Researcher: The target is the twitching motility protein PilT from Endozoicomonas montiporae: MNIDKILQLLADKKGSECFFTVGIPPNLKIGKSIHNVGSTVLTSEQANQSIRAFMGEERFEQFAKNKECNYGYNLKDVGRFRISAFFQKSEPGMVIL

The starting antibody Fv is: VH: EVQLVQSGAEVKKPGASVKVSCKASGYTVEDYLVYWVRQAPGQGLEWIGEIFHAVDYINFNEKFKSRATLTVDTSTSTAYLELSSLRSEDTAVYYCARDGKKSYWGQGTLVTVSS VL: DIQMTQSPSSLSASVGDRVTITCKASQNVNNNVAWFQQKPGKAPKGLIRSASTLESGVPSRFSGSGSGTDFTLTISSLQPEDFATYYCQQIYTFTTTFGQGTKVEIK

Modelled complex:
Amino acid sequence: MNIDKILQLLADKKGSECFFTVGIPPNLKIGKSIHNVGSTVLTSEQANQSIRAFMGEERFEQFAKNKECNYGYNLKDVGRFRISAFFQKSEPGMVIL
Amino acid sequence: EVQLVQSGAEVKKPGASVKVSCKASGYTVEDYLVYWVRQAPGQGLEWIGEIFHAVDYINFNEKFKSRATLTVDTSTSTAYLELSSLRSEDTAVYYCARDGKKSYWGQGTLVTVSS
Amino acid sequence: DIQMTQSPSSLSASVGDRVTITCKASQNVNNNVAWFQQKPGKAPKGLIRSASTLESGVPSRFSGSGSGTDFTLTISSLQPEDFATYYCQQIYTFTTTFGQGTKVEIK
Repeated sequence: MNIDKILQLLADKKGSECFFTVGIPPNLKIGKSIHNVGSTVLTSEQANQSIRAFMGEERFEQFAKNKECNYGYNLKDVGRFRISAFFQKSEPGMVIL
Repeated sequence: EVQLVQSGAEVKKPGASVKVSCKASGYTVEDYLVYWVRQAPGQGLEWIGEIFHAVDYINFNEKFKSRATLTVDTSTSTAYLELSSLRSEDTAVYYCARDGKKSYWGQGTLVTVSS
Repeated sequence: DIQMTQSPSSLSASVGDRVTITCKASQNVNNNVAWFQQKPGKAPKGLIRSASTLESGVPSRFSGSGSGTDFTLTISSLQPEDFATYYCQQIYTFTTTFGQGTKVEIK
């Protein structure tokens, strides 16, 4: 799952939030509406792999230890985002603003 | 230089299908949101739908959802709109477009539906 | 769906005139409004994005303003090449919509 491309879509649609959690497809908030990105429900394996690839190995290790992580992310030529990562029912997730 | 070049004009009978192509050059079409708009003779702009192929995102104007298909061929950097069960009111110029810091539009494809 | 209603539907003006076109959204769209120019037989051309941001290459006589539900496109001194139809567009929701257009004609 390429989270950078989902953030590009978020920016293109002028959306406010992206939700990336196990058990549902990634989804975007645009205005007051929420819409799925694709139809693929995220598995535990997919979420872990995608978040690890997105954060990088070092940050993910700290995230897994602390069970939370907040940082700023600059995607070149797209925009700046705030990452809030968490664990819910022992599964990783992210809300990106 | 970013360009969108569309296929040529089409004449169709009611009940047929049409497939309009939109070839992107100067960028990779699957990595950006591409949307489709039509304009009936003497009328305004009507949004049909949009596709962001890299993230498997497709959304339609409800009016077209049952008859329209949006696809991308990544090997040729070409987006497609297919519209089935054509009616005379589908006669229009069809445009593809990419938005962003600057908007880019194809030159338009006239589709004429007549018996 | 969010309706975008333009006013006027058409207007006649002379070169040098100040022209104002309005667009009203049926609900709040923040600043997520774009403006387009279209000449007969041509594809639309982007003018303004995010209500007030001029696209690259667009003359400074074009300006946009507004937020929420009420938006305005202004041409400060109309030029011969500005006779065209103008459309507003909202992109606030997943289903984008256009205004019905405003035709600017030679008086």

Where does it sit?

Modeller: Against helical K5, I6, Q8, L9 and K13, strand residues I30 and H35, and loop residues K14, G31, V37 and G38. Target residues have no prefix, H: and L: mark the heavy and light chains, and numbering is sequential along each. All structures and binding outcomes here are computed, and none has been measured.

Researcher: Does L:Y92->H with L:F94->L weaken the interaction?

Modeller: No, it is predicted to tighten, and this candidate becomes the template. Histidine keeps the tyrosine's contact with G31, while leucine holds I30 and H35 but gives up S33. Those contacts don't explain the gain.

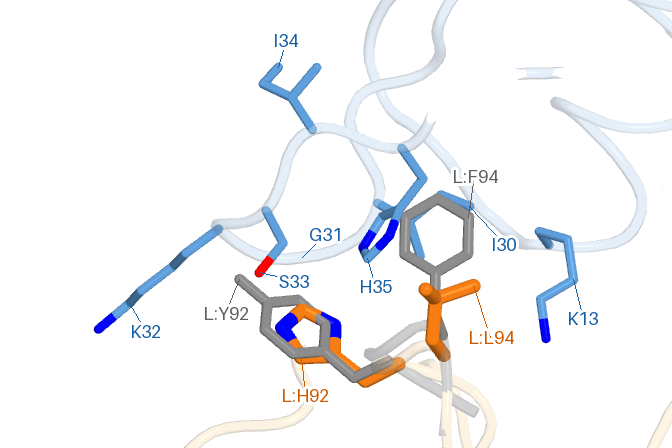
L:Y92->H and L:F94->L near I30, G31 and H35, with old side chains gray, new ones orange and target residues blue. Only one of the repeated predictions is pictured each time, with dashes for its possible hydrogen bonds; only those that persist from model to model count as bonds in the text.

Researcher: Quick check on H:D31->E with H:Y32->K: gain, loss or wash?

Modeller: A predicted loss. Glutamate keeps the salt bridge to K5, but the backbone hydrogen bond to Q8 goes. Lysine only grazes Q8, where the tyrosine ring rested, and H:L33 loses K13. Either mutation could be responsible.

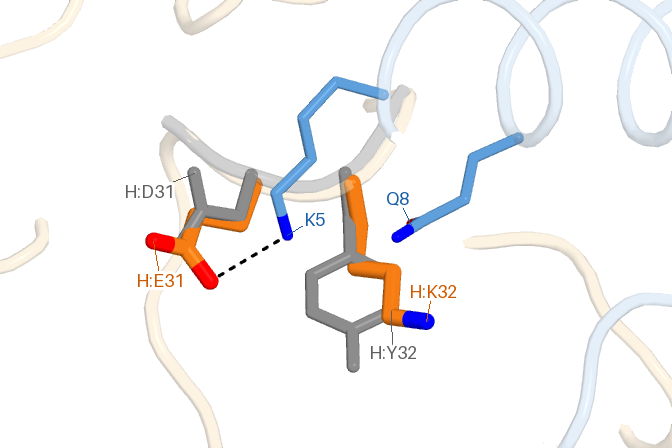
H:D31->E and H:Y32->K beside K5 and Q8.

Researcher: How do H:L33->M, H:F52->Y and L:L94->G together affect the favourability of binding?

Modeller: It drops sharply in the prediction. Methionine loses D12, tyrosine loses Q8, and glycine has no side chain to cover I30 and H35. H:D31 and H:E50 also shed contacts, suggesting a general loosening.

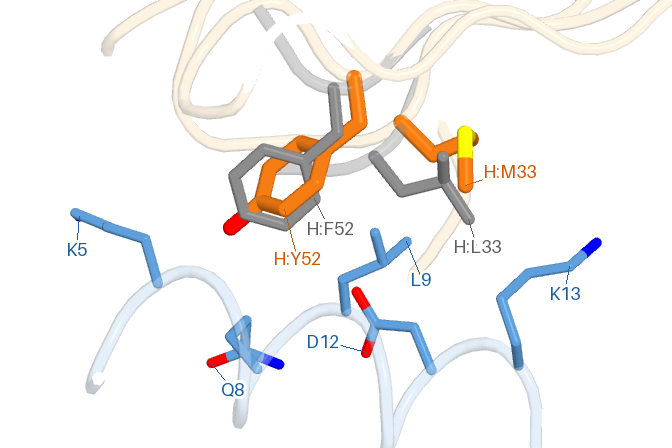
H:L33->M and H:F52->Y near Q8, L9, D12 and K13.

Researcher: What does H:D31->Y do to recognition of the target?

Modeller: Predicted recognition suffers. Tyrosine still lies against K5 and keeps the backbone bond to Q8, but a neutral ring cannot form the salt bridge. That may contribute, as may the loss of H:L33's contact with K13 and L:H92's with G31.

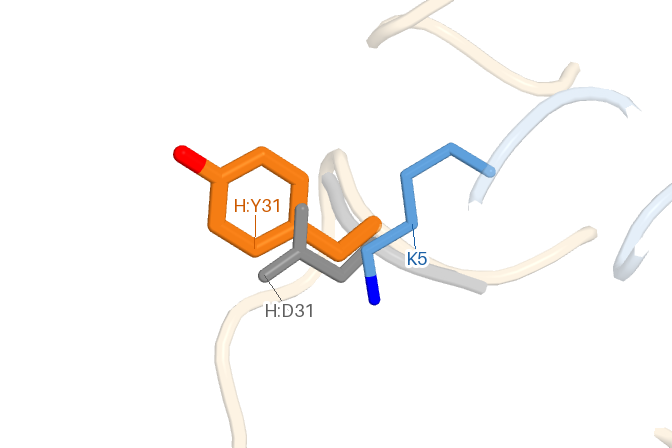
H:D31->Y beside K5.

Researcher: Does H:E50->Y favour binding or disfavour it?

Modeller: The model strongly disfavours it and finds no reliable docked arrangement. The glutamate pairs with K13 in the template, so trading its charge for a bulky ring probably removes an anchor.

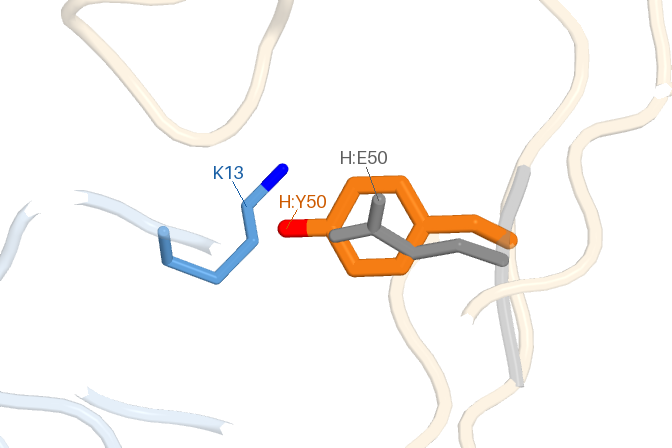
H:E50->Y beside K13.

Researcher: Does H:V55->Y with L:N32->Q weaken the interaction?

Modeller: Yes, it is predicted to weaken greatly, and the antibody's placement becomes uncertain. In the template, valine nestles among K5, I6 and V37, while asparagine touches K14. Tyrosine may be too large for the valine's niche, though the two mutations aren't separated.

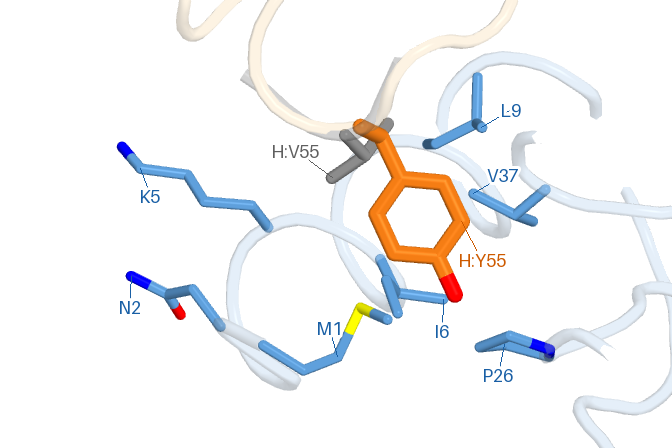
H:V55->Y laid onto the template's pose, near K5, I6, L9 and V37.

Researcher: H:G100->I: gain, loss or wash?

Modeller: A computed loss. Glycine only brushes D12, whereas isoleucine presses against both Q8 and D12. Meanwhile H:L33 loses K13 and L:H92 loses G31. Added bulk beside polar residues may shift the antibody, so filling a gap need not help.

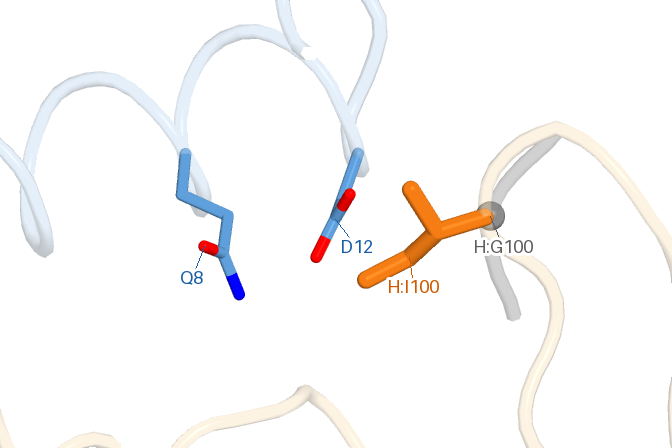
H:G100->I beside Q8 and D12.

Researcher: How does favourability respond to H:D31->R, H:F52->L and L:T93->I?

Modeller: It falls steeply in the model, with no dependable pose. Arginine would put a positive charge by K5, and leucine would remove the ring lying on Q8 and L9. Both are plausible causes. The replaced threonine only skims K13 and I30.

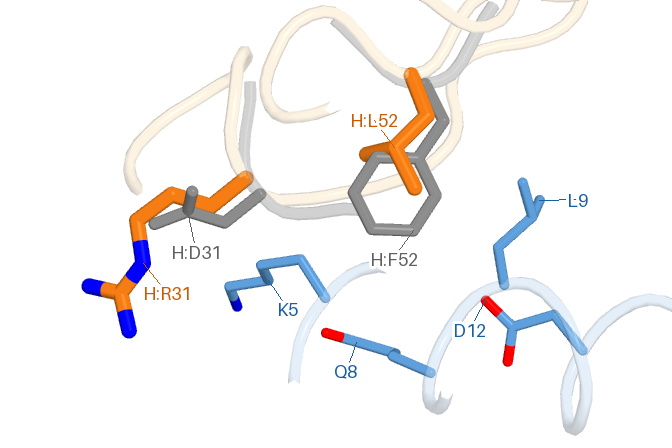
H:D31->R and H:F52->L near K5, Q8, L9 and D12.

Researcher: How is recognition affected by H:V55->Q with L:L94->Q?

Modeller: It is predicted to suffer badly, and no convincing complex emerges. Both mutations put polar amides where nonpolar side chains cover the target, one at I6 and V37, the other at I30 and H35. Burying an amide without hydrogen-bond partners is generally costly.

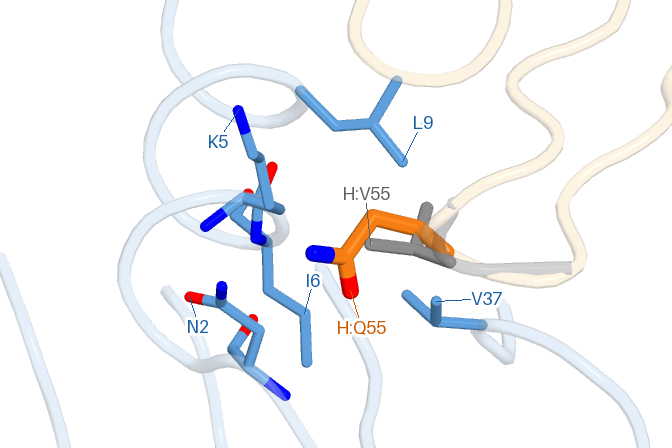
H:V55->Q laid onto the template's pose, near K5, I6 and V37.

Researcher: Does L:S50->E with L:T93->I favour binding or disfavour it?

Modeller: Neither, the prediction suggests, so the template stays. Glutamate turns serine's hydrogen bond with K14 into a salt bridge, and isoleucine remains as marginal to K13 and I30 as threonine. H:L33 loses K13 and L:H92 loses G31, which may offset any benefit.

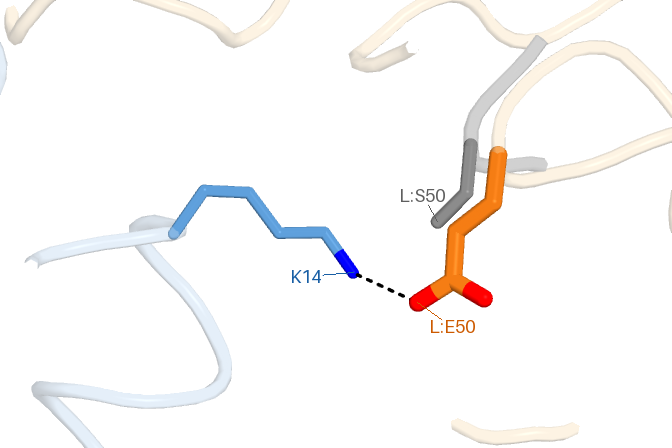
L:S50->E beside K14.

Researcher: Does H:D31->S with L:L94->F weaken the interaction?

Modeller: Yes, the modelled interaction weakens. Serine keeps the backbone bond to Q8 but lets go of K5 entirely. Phenylalanine regains S33 and keeps H35 while losing I30, and L:H92 slips off G31. The cost could lie on either chain.

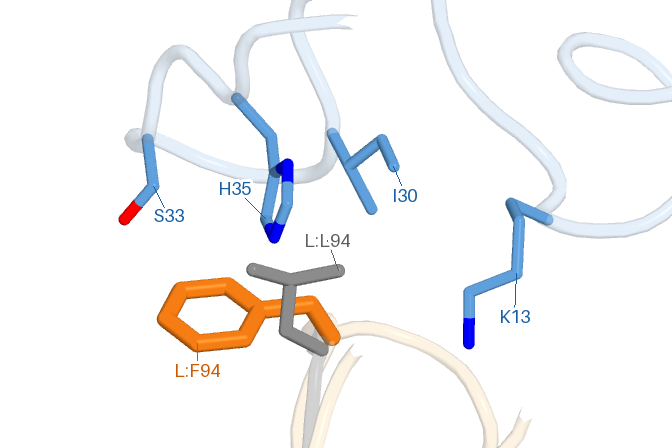
L:L94->F near I30, S33 and H35.

Researcher: And H:V55->N: gain, loss or wash?

Modeller: A large predicted loss, with no trustworthy pose. This mutation stands alone, and asparagine is close to valine in size. The likely lesson is that the patch around I6 and V37 needs a nonpolar partner.

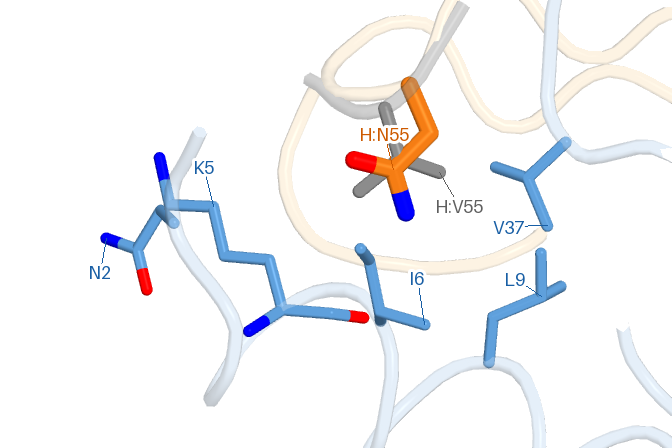
H:V55->N near K5, I6, L9 and V37.

Researcher: What happens to favourability with L:N32->W and L:R49->W?

Modeller: It goes down in the calculation. Tryptophan at L:32 contacts K14, as asparagine does. Replacing the framework arginine removes a positive charge near K14, which sounds helpful, but that tryptophan finds no lasting contact, and L:S50 loses its hydrogen bond to K14.

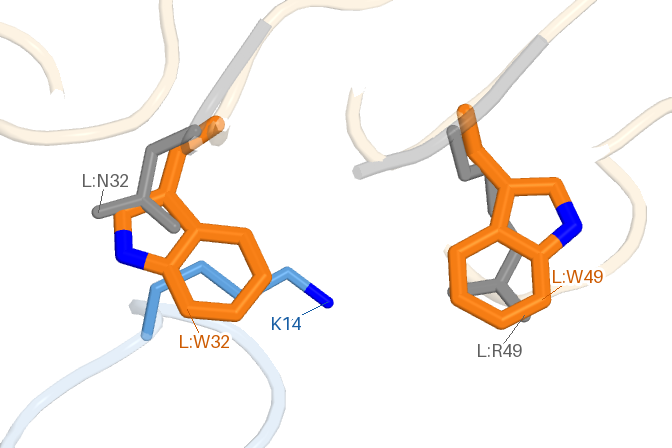
L:N32->W and L:R49->W near K14.

Researcher: What do H:V55->T, H:K101->R and L:T93->I do to recognition?

Modeller: Predicted recognition suffers greatly. Threonine keeps K5 and I6 but trades V37 for L9, and neighbouring H:D56 no longer rests on G38. Arginine keeps lysine's contact with D77 and adds a hydrogen bond to its backbone, while isoleucine stays peripheral. A hydroxyl in the valine's nonpolar niche is my suspect, though it isn't isolated.

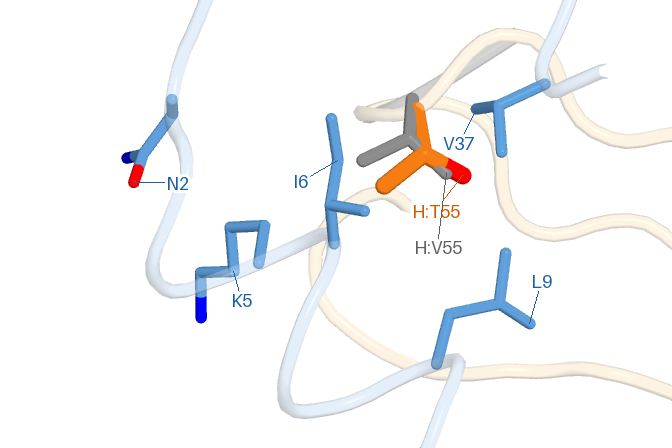
H:V55->T near K5, I6, L9 and V37.

Researcher: Do L:N32->Y, L:H92->Y and L:L94->Y together favour binding or disfavour it?

Modeller: They favour it in the model, and this candidate becomes the template. L:Y32 keeps the K14 contact, and the restored L:Y92 keeps G31. L:Y94 covers I30 and H35 as leucine does, and adds a backbone hydrogen bond with K13. That bond may help outweigh the one lost between L:S50 and K14, but the credit belongs to the set.

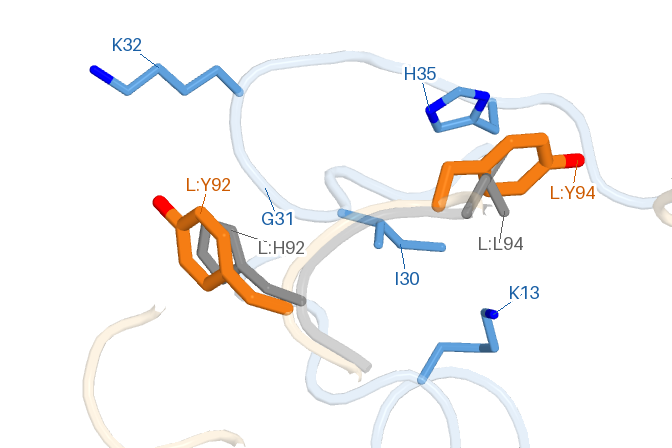
L:H92->Y and L:L94->Y near K13, I30, G31 and H35.

Researcher: Does L:T93->V weaken the interaction?

Modeller: Yes, it is predicted to. Valine swaps threonine's hydroxyl for a methyl group, yet both make only glancing contact with K13 and I30. The contacts offer no explanation.

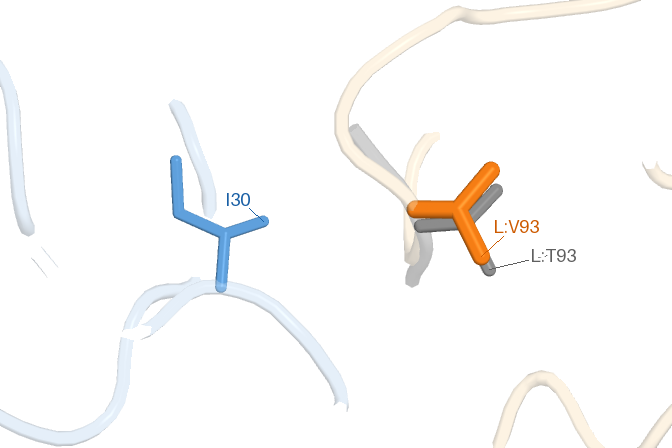
L:T93->V near I30.

Researcher: L:T93->S: gain, loss or wash?

Modeller: A predicted gain, and it is carried forward. Serine keeps the hydroxyl and drops the methyl group, still hardly reaching K13 or I30. A small polar residue may suit the loop itself, but that is an inference the contacts cannot confirm.

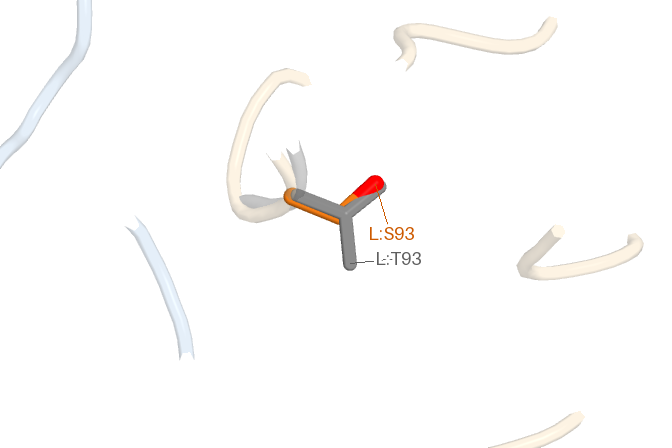
L:T93->S, with no target residue close enough to be drawn.

Researcher: Which design comes out best overall?

Modeller: That last candidate, which is predicted to bind far better than the start and has a confidently modelled interface. Its net mutations are L:N32->Y, L:T93->S and L:F94->Y: VH: EVQLVQSGAEVKKPGASVKVSCKASGYTVEDYLVYWVRQAPGQGLEWIGEIFHAVDYINFNEKFKSRATLTVDTSTSTAYLELSSLRSEDTAVYYCARDGKKSYWGQGTLVTVSS VL: DIQMTQSPSSLSASVGDRVTITCKASQNVNNYVAWFQQKPGKAPKGLIRSASTLESGVPSRFSGSGSGTDFTLTISSLQPEDFATYYCQQIYSYTTTFGQGTKVEIK

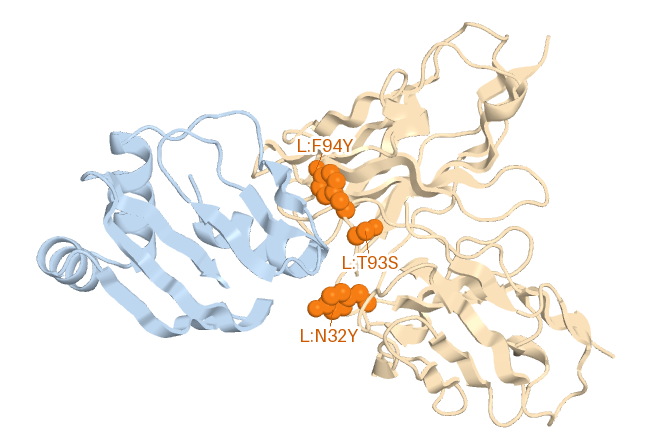
The final complex, with the target pale blue, the binder pale orange and side chains that differ from the start as orange spheres.

Researcher: So what does this target want from a binder?

Modeller: The predictions favour keeping the heavy chain's contacts: acidic H:E50 against K13, compact nonpolar H:V55 against I6 and V37, and H:D56 bonded backbone to backbone with G38. H:F52 and H:Y57 lay aromatic rings on L9. Aspartate is preferred at H:31, by K5 and Q8, although its salt bridge is absent from the final model.

On the light chain, they favour tyrosines at L:32, L:92 and L:94 as a group, facing K14, G31 and the I30 and H35 patch respectively, with a small polar serine at L:93.

They argue against polar or bulky replacements at H:55, a ring in place of the charge at H:50 or H:31, isoleucine's bulk at H:100 and valine at L:93. An extra contact or salt bridge is no assurance of better predicted binding when others are lost along with it.